The target is 3-dehydroquinate dehydratase.

Target sequence: MKFTVVNGPNLNLLGLREPDLYGSLTLKQINQRLEQRASELGVELVFFQSNHEGDLVDALQKAGKETQGVILNAAAYTHTSVALRDAILCLEIPVIEVHLTNPQAREEFRQKSLIAAVCQGTVAGFGGASYLMALDWLALYKRE

Starting binder sequence: GREKTLEEIYKEYKEKQLESMLKGLGGLIEKYKKSVEKFKNSLKNADKVSKKELERQARMVILLKRMVESVEEEYVLQKNSPPSADIFIG

Predicted structure:
């Protein structure tokens, strides 16, 4: 089984804007945790990140043809992108929406998701663990 | 009032996200406990529960346990990280 992890705008900056001595949770570290978990689960992961809406649409289309599920953090496009919503609707594989933070505990304009209703489910507010929970769901609960 | 520094703003947002994470962890622990109880009850009444349903319940217990453990680890990581602008990213 193969899944794609798709990350939207600015997620490539995690932990990199604060070059302190303590280390920060970076996208690379999240992907490393996911790779380790995927190895334990006997599944393969493909990682993709882009700041560009069209690239994310293309990545979803590719994932629909090549994989059995998607873990999607659309970042800011969660709240604005009809294009991503429509791309998800065209997929025959499950998409799990994830967020690092809890959008309901943030600004009002972040409390609406254009994609949540067309996803299989949402995991939010657990940092990097949101991705691990989504991976566990796809690998363990989705049985063939 | 006083103007807040960027450090104070980041710290406040981090504290709110940690509080939200603890709330979510508590709910997840309750779901885990209920899944264990449901599975135990089904084992006691195995003649009234299909094999497929019993297997589904077992998978749910395992899944929720892994989720609780992952969130506990994440909380420690986040609590020990300095406040930063990352709180505004996805």
């Amino acid at each position: 089984m193969k899944f794609t992890v798709v990350n939207g705008p600015n997620l490539n900056l995690l932990g990199l804007r604060e070059p302190d001595l303590y280390g920060s949770l970076t996208l690379k570290q999240i992907n490393q945790r996911l790779e380790q978990r995927a190895s334990e689960l006997g599944v393969e992961l493909v990682f993709f990140q882009s700041n560009h809406e069209g690239d994310l649409v293309d990545a979803l289309q590719k994932a629909g043809k090549e994989t059995q599920g998607v873990i999607l953090n659309a970042a800011a496009y969660t709240h604005t992108s009809v294009a991503l919503r429509d791309a998800i609707l065209c997929l025959e594989i499950p998409v799990i929406e994830v967020h690092l933070t809890n959008p309901q505990a943030r600004e009002e304009f972040r409390q609406k998701s254009l994609i949540a209703a067309v996803c299989q489910g949402t995991v939010a507010g657990f940092g990097g663990a949101s991705y691990l929970m989504a991976l566990d769901w796809l690998a363990l609960y989705k049985r063939e | 009032g006083r103007e807040k520094t960027l450090e104070e703003i980041y710290k406040e947002y981090k504290e709110k996200q940690l509080e939200s994470m603890l709330k979510g962890l508590g709910g997840l622990i309750e779901k885990y406990k209920k899944s264990v109880e449901k599975f135990k009850n089904s084992l006691k009444n195995a003649d009234k529960v299909s094999k497929k349903e019993l297997e589904r319940q077992a998978r749910m217990v395992i899944l929720l346990k892994r989720m609780v453990e992952s969130v506990e680890e994440e909380y420690v990581l986040q609590k020990n990280s300095p406040p930063s602008a990352d709180i505004f990213i996805g």

All structures and binding outcomes here come from computation, not experiment.

## Design 1

Q: In the starting binder, Gly24 on the first helix grazes target Phe126, Ser70 on the second hydrogen-bonds to target Arg37, and terminal Gly90 makes backbone hydrogen bonds to target Asn73 and Leu100. What do Gly24Arg, Ser70Asp and Gly90Ser do?

A: Predicted binding is greatly reduced, so the start remains the parent sequence. Arg24 packs against target Phe126, while Ser90 gains a bond to target His99 but loses Asn73. Asp70 forms a salt bridge with target Arg37 but sits near Asp136, where repulsion may contribute to the loss.

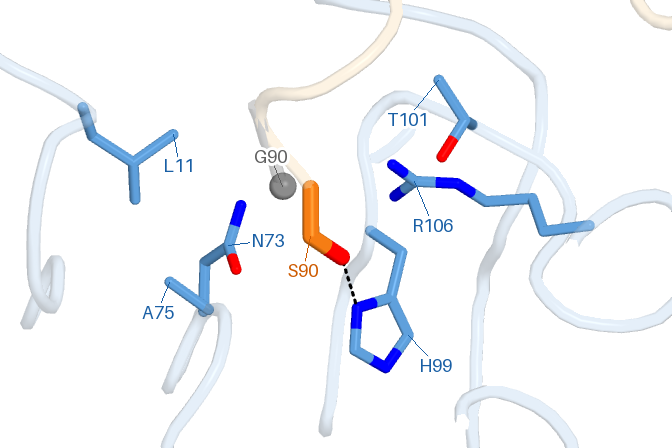
Gly90Ser near target Asn73, Ala75 and His99, with the old side chain gray, the new one orange and target residues blue. Dashes in these pictures mark polar contacts in a single prediction; some don't hold up in repeat predictions, and the text doesn't count them.

## Design 2

Q: On the binder's second helix, Leu63 contacts target Asp136, Trp137 and Tyr141, and Arg66 lies against Asp136 near Arg37. Binder Glu74 pairs with target Arg33 and hydrogen-bonds to the Gly128 backbone. How do Leu63Phe, Arg66Phe and Glu74Asp fare?

A: They reduce predicted binding and are dropped. Asp74 keeps its salt bridge but leaves target Phe126, Phe63 misses target Trp137, and binder Ser70 loses its hydrogen bond. Poorer packing is plausible, though no mutation is isolated.

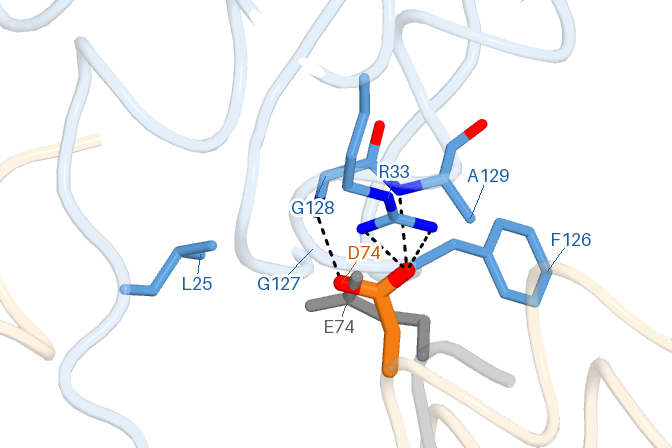
Glu74Asp beside target Arg33, Phe126 and Gly128.

## Design 3

Q: Binder Val71, on the second helix, rests against target Phe126. What happens with Val71Thr?

A: Predicted binding is reduced, and valine stays. Threonine has a similar shape and still touches target Phe126, so the likely cost is placing a hydroxyl against a nonpolar surface.

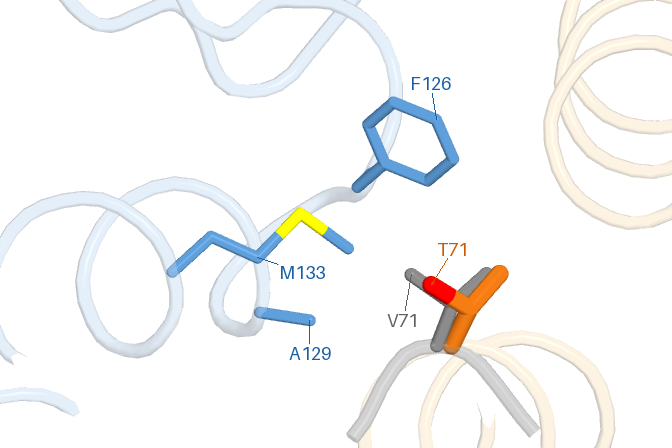
Val71Thr with target Phe126, Ala129 and Met133.

## Design 4

Q: Pro82, in the binder's tail, only brushes target Asp20 and Gly23. What does Pro82Arg do?

A: Predicted binding is essentially unchanged, and the parent sequence stands. Arg82 meets target Glu18 without a salt bridge, while binder Ser84 loses that contact and binder Ile87 loses its backbone bond to target Arg106. These shifts may roughly cancel.

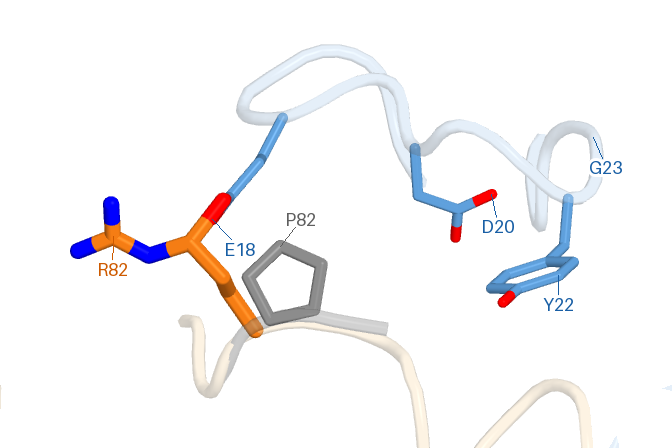
Pro82Arg near target Glu18, Asp20 and Gly23.

## Design 5

Q: Binder Leu63 and Arg66 lie against the target helix bearing Asp136, and binder Glu74 pairs with target Arg33. What follows from Leu63Ala, Arg66Lys and Glu74Lys?

A: Predicted binding is sharply reduced, and the set is discarded. No reliable bound arrangement emerges, so new contacts cannot be read. Alanine presumably removes packing, and Lys74 would bring positive charge toward target Arg33.

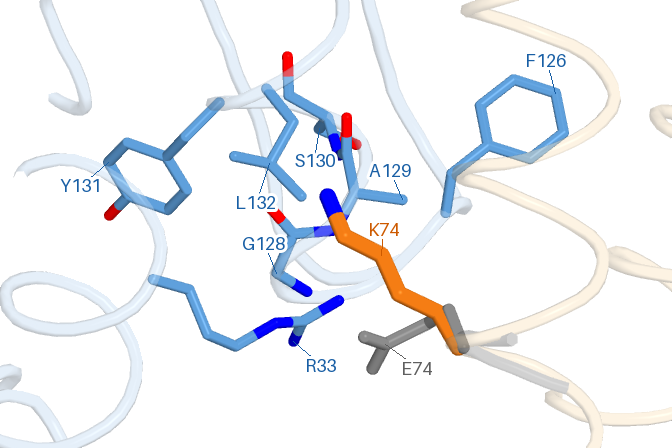
Glu74Lys laid onto the parent's pose, near target Arg33, Phe126 and Gly128.

## Design 6

Q: Binder Ile62 grazes target Leu140, binder Glu74 pairs with target Arg33, and Ile89 in the binder's tail contacts target Asn10, Leu11, Leu13 and Leu14. How do Ile62Val, Glu74Gln and Ile89Tyr compare?

A: The parent sequence stays, as predicted binding is greatly reduced. Val62 makes no lasting contact, and Tyr89 keeps only target Leu13 and Leu14. Neutral Gln74 hydrogen-bonds to target Arg33 but gives up the salt bridge and the Gly128 bond. Both the lost charge and the poorer tail fit could matter.

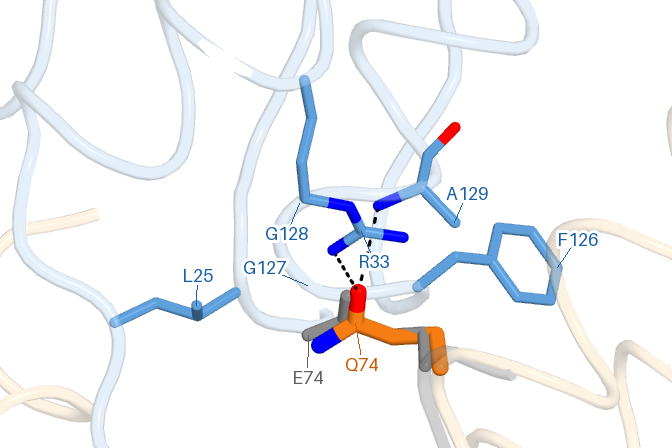
Glu74Gln beside target Arg33, Gly127 and Ala129.

## Design 7

Q: Binder Met67, on the second helix, leans on target Met133. What is the effect of Met67Trp?

A: Predicted binding is improved, and this design becomes the parent sequence. Trp67 spreads across target Met133, Asp136 and Trp137 and hydrogen-bonds to the Met133 backbone. The broad ring probably covers this patch better than methionine. Elsewhere, binder Tyr13 reaches target Arg106, and binder Arg66 pairs with target Glu40.

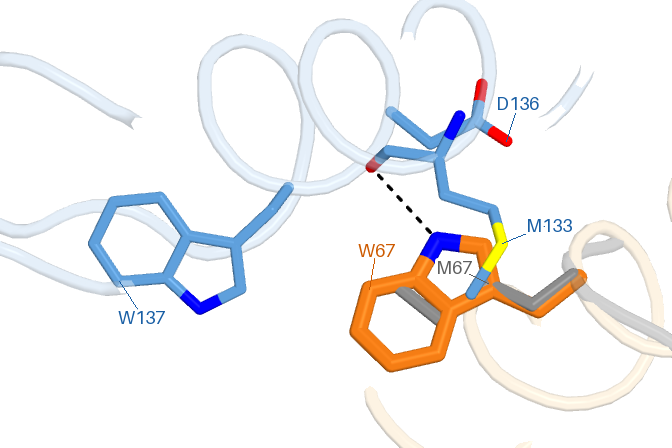
Met67Trp with target Met133, Asp136 and Trp137.

## Design 8

Q: Gln17, on the binder's first helix, contacts target Thr101 and the Asn102 backbone. Binder Trp67 covers the target's Met133 patch, and binder Ala85 skims target Arg17. What do Gln17Asp, Trp67His and Ala85Val bring?

A: Predicted binding is reduced, so none is kept. Asp17 trades its contacts for a salt bridge with target Arg106, Val85 packs against target Arg17, and His67 retains only target Met133. A smaller, more polar ring may suit that patch less, though binder Tyr13, Ser20 and Phe88 also lose hydrogen bonds.

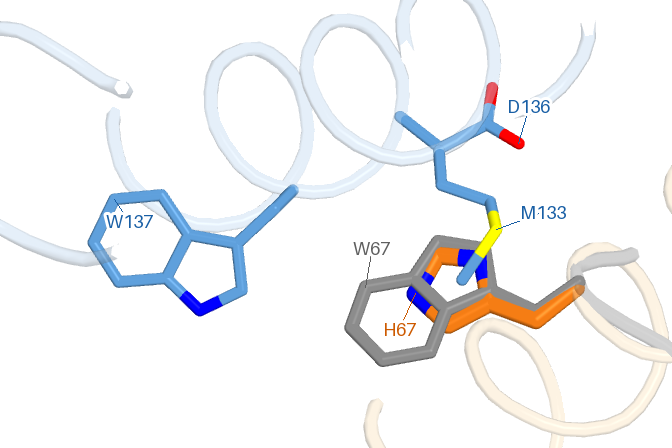
Trp67His with target Met133, Asp136 and Trp137.

## Design 9

Q: Binder Gln17 bonds to the target's Asn102 backbone, binder Glu74 spans target Arg33 and the Phe126 loop, and binder Pro82 brushes target Glu18 and Leu21. What about Gln17Lys, Glu74Asp and Pro82Phe?

A: A large reduction in predicted binding leaves the parent sequence in place. Phe82 settles against target Glu18, but Lys17 lacks the Asn102 bond. Asp74 keeps target Arg33 while losing Phe126 and Ala129, hinting that glutamate's length matters alongside its charge.

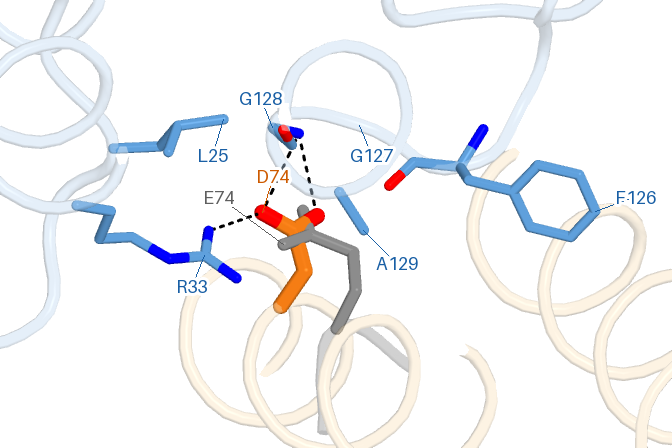
Glu74Asp near target Arg33, Phe126 and Ala129.

## Design 10

Q: Binder Arg66 pairs with target Glu40 and touches Asp136, despite the nearby positive Arg37. How does Arg66Trp fare?

A: It reduces predicted binding, and arginine is retained. Trp66 packs against target Leu41 and Asp136 but cannot form a salt bridge, and neighboring binder Leu63 loses target Trp137. Pairing with an acid seems worth more here than aromatic bulk.

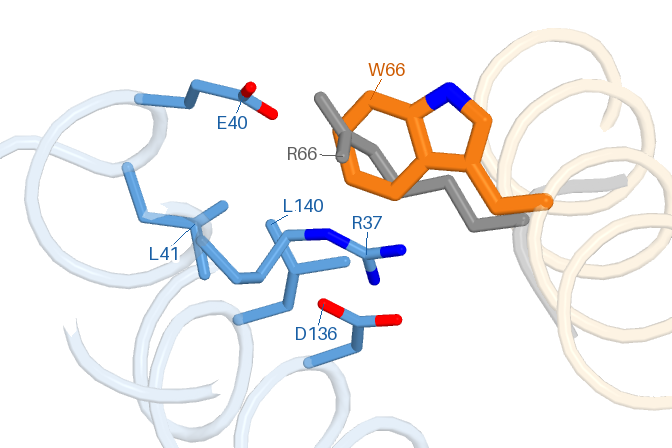
Arg66Trp among target Arg37, Glu40, Leu41 and Asp136.

## Design 11

Q: Binder Leu25 grazes target Phe126, binder Leu63 sits against target Asp136, Trp137 and Tyr141, and binder Glu74 holds target Arg33. What comes of Leu25Ala, Leu63Tyr and Glu74Gly?

A: Predicted binding is heavily reduced, and all are dropped. Ala25 still grazes target Phe126, Tyr63 exchanges leucine's partners for target Leu140, and Gly74 has no stable contact. Disrupting both ends of this helical contact patch probably explains the loss.

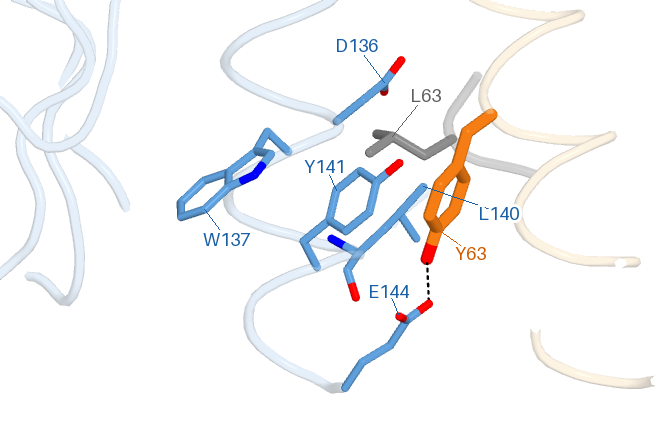
Leu63Tyr near target Trp137, Leu140 and Tyr141.

## Design 12

Q: Binder Val71 contacts the ring of target Phe126. What does Val71Tyr do there?

A: Predicted binding is greatly reduced, so valine remains. Tyr71 still meets target Phe126, but binder Tyr13 loses target Arg106 and binder Gln17 loses its bond to target Asn102. The larger side chain may push the binder's first helix out of position.

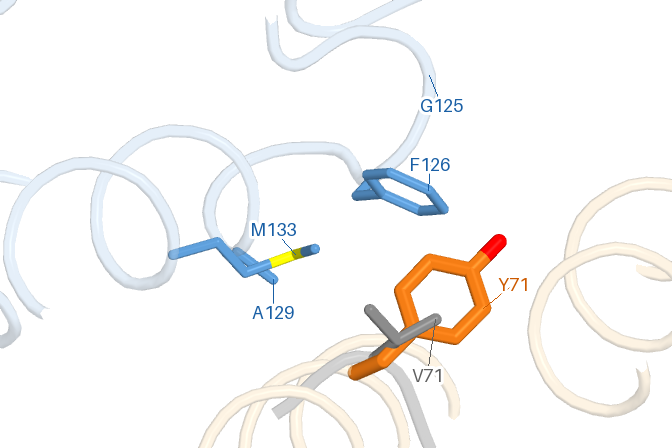
Val71Tyr beside target Gly125, Phe126 and Met133.

## Design 13

Q: At the same contact with target Phe126, how does binder Val71Leu compare?

A: Here too, predicted binding is greatly reduced and the mutation is dropped. Leu71 adds target Met133, yet binder Tyr13 and Gln17 lose their contacts with target Arg106 and Thr101, respectively. Taken with threonine and tyrosine, this suggests the site needs a side chain that is both compact and nonpolar.

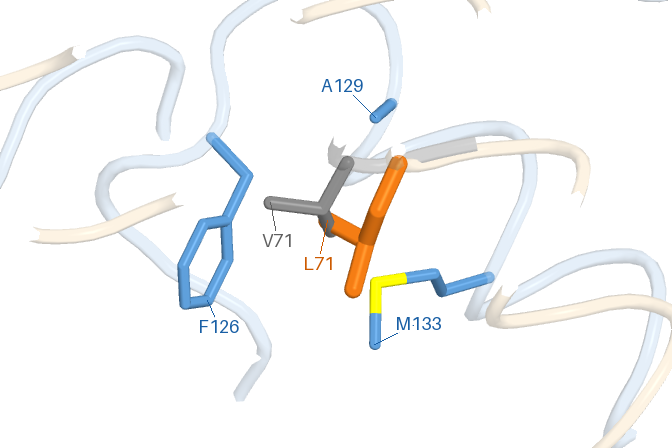
Val71Leu with target Phe126, Ala129 and Met133.

## Design 14

Q: Binder Trp67 covers target Met133, Asp136 and Trp137. Through their backbones, binder Phe88 bonds to target Arg106 and binder Gly90 to target Asn73 and Leu100. What do Trp67Phe, Phe88Trp and Gly90Val do?

A: Predicted binding is improved, and all three enter the parent sequence. Phe67 packs only against target Met133. Trp88 lightly touches target Arg106 and Arg110, and Val90 skims the area around target His79, His99 and Thr101, both without the earlier hydrogen bonds. The contacts do not explain the gain, and no single mutation can be credited.

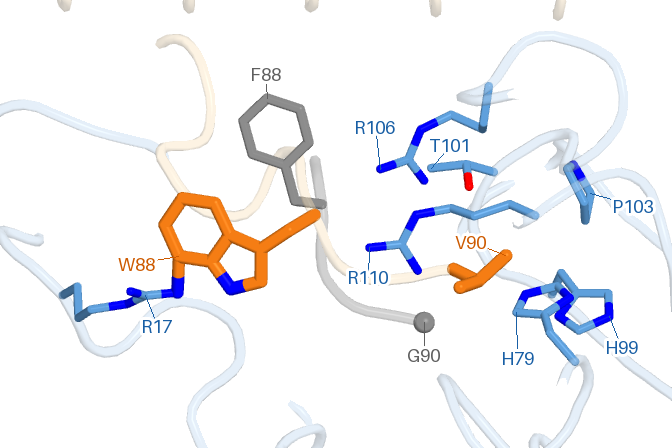
Gly90Val and Phe88Trp near target His79, His99, Arg106 and Arg110.

## Design 15

Q: Binder Leu28, on the first helix, contacts target Phe126 and Met133. Binder Arg66 now pairs with target Asp136 and touches Leu140, while binder Val90 lies loosely near target His99. How do Leu28Ile, Arg66Ser and Val90Gly fare?

A: They greatly reduce predicted binding and are not adopted. Gly90 regains its backbone bond to target Leu100, but Ile28 loses target Met133, and Ser66 offers target Asp136 only a hydrogen bond. Lost packing and charge pairing may both contribute.

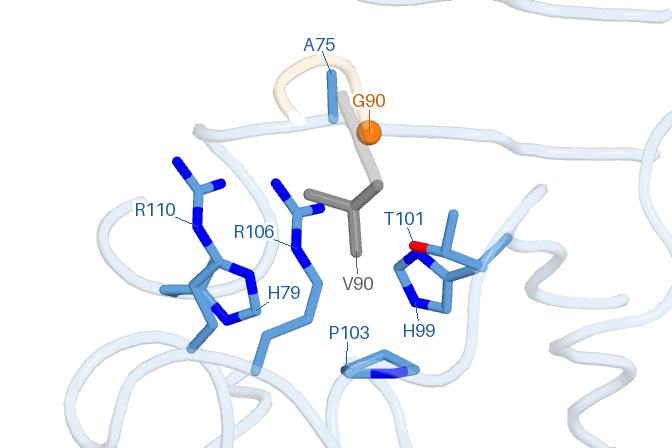
Val90Gly near target His79, His99 and Thr101.

## Design 16

Q: Binder Arg66 forms a salt bridge with target Asp136 and packs against Leu140. What does Arg66Phe do alone?

A: Predicted binding is sharply reduced, and arginine stays. Phe66 touches both target residues but has no charge, and binder Leu63 loses target Tyr141. As with tryptophan, a ring seems unable to compensate for the missing salt bridge.

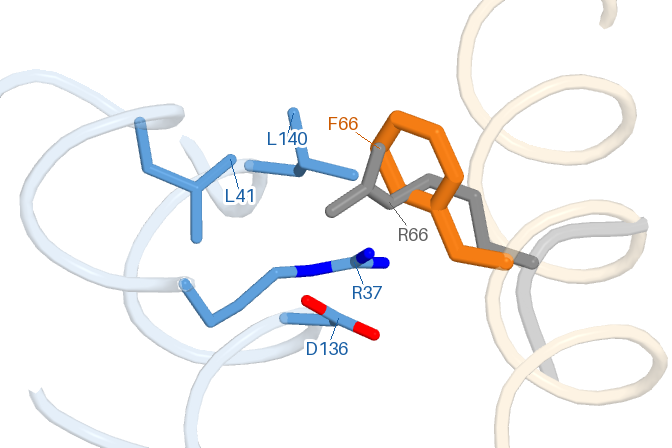
Arg66Phe among target Arg37, Asp136 and Leu140.

## Design 17

Q: Binder Leu6 has no regular target contact, binder Leu63 packs against target Trp137 and Tyr141, and binder Glu74 engages target Arg33 and the Gly128 and Ala129 backbone. What results from Leu6Phe, Leu63His and Glu74Val?

A: Predicted binding is greatly reduced, and the parent sequence is kept. The complex cannot be modelled with confidence. A polar ring at 63 and a nonpolar side chain at 74 plausibly mismatch both sites, but their effects cannot be separated.

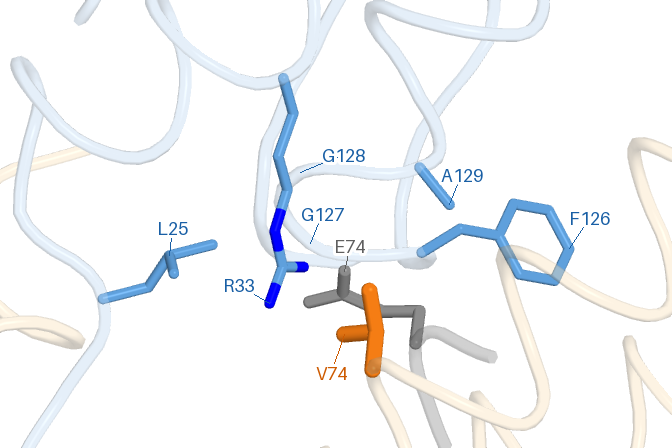
Glu74Val near target Arg33, Gly128 and Ala129.

## The resulting binder

Design 14 is the best overall, carrying Met67Phe, Phe88Trp and Gly90Val. Its interface is modelled with confidence, and its predicted binding is greatly improved over the start.

Final binder sequence: GREKTLEEIYKEYKEKQLESMLKGLGGLIEKYKKSVEKFKNSLKNADKVSKKELERQARMVILLKRFVESVEEEYVLQKNSPPSADIWIV

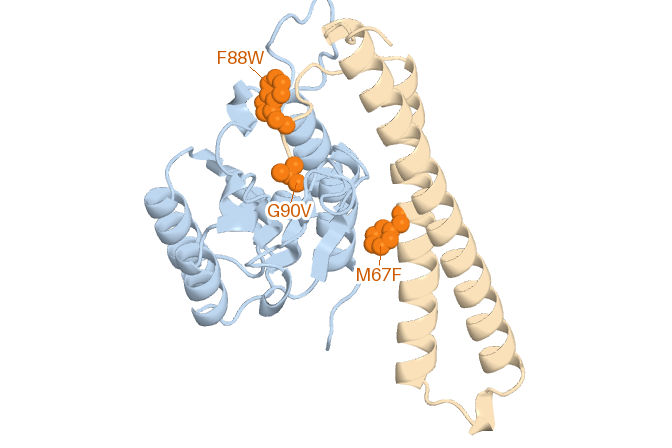
The final complex, with the target pale blue, the binder pale orange and side chains that differ from the start as orange spheres.

## What this target wants

The predictions favor nonpolar packing over target Phe126 and Met133, supplied by binder Met21, Leu28, Phe67 and Val71. Position 71 does best with valine, so avoid polar or larger replacements. Position 67 suits a large aromatic ring: tryptophan helps alone, while phenylalanine succeeds alongside other mutations.

Charged side chains flank this patch. Binder position 66 favors arginine, which can reach target Asp136 or Glu40, over aromatic rings. Binder position 74 favors glutamate, bridging target Arg33 and the backbone at Gly128 and Ala129, and position 63 favors leucine against target Trp137 and Tyr141. Every design changing 63 or 74 has reduced predicted binding, though always with other mutations present.

In the binder's tail, Asp86 and Ile89 contact target Leu14 and Leu11, respectively, while Trp88 and Val90 are supported only as part of a combination. Throughout, the predictions argue against adding a contact at the expense of an established salt bridge or a close nonpolar fit.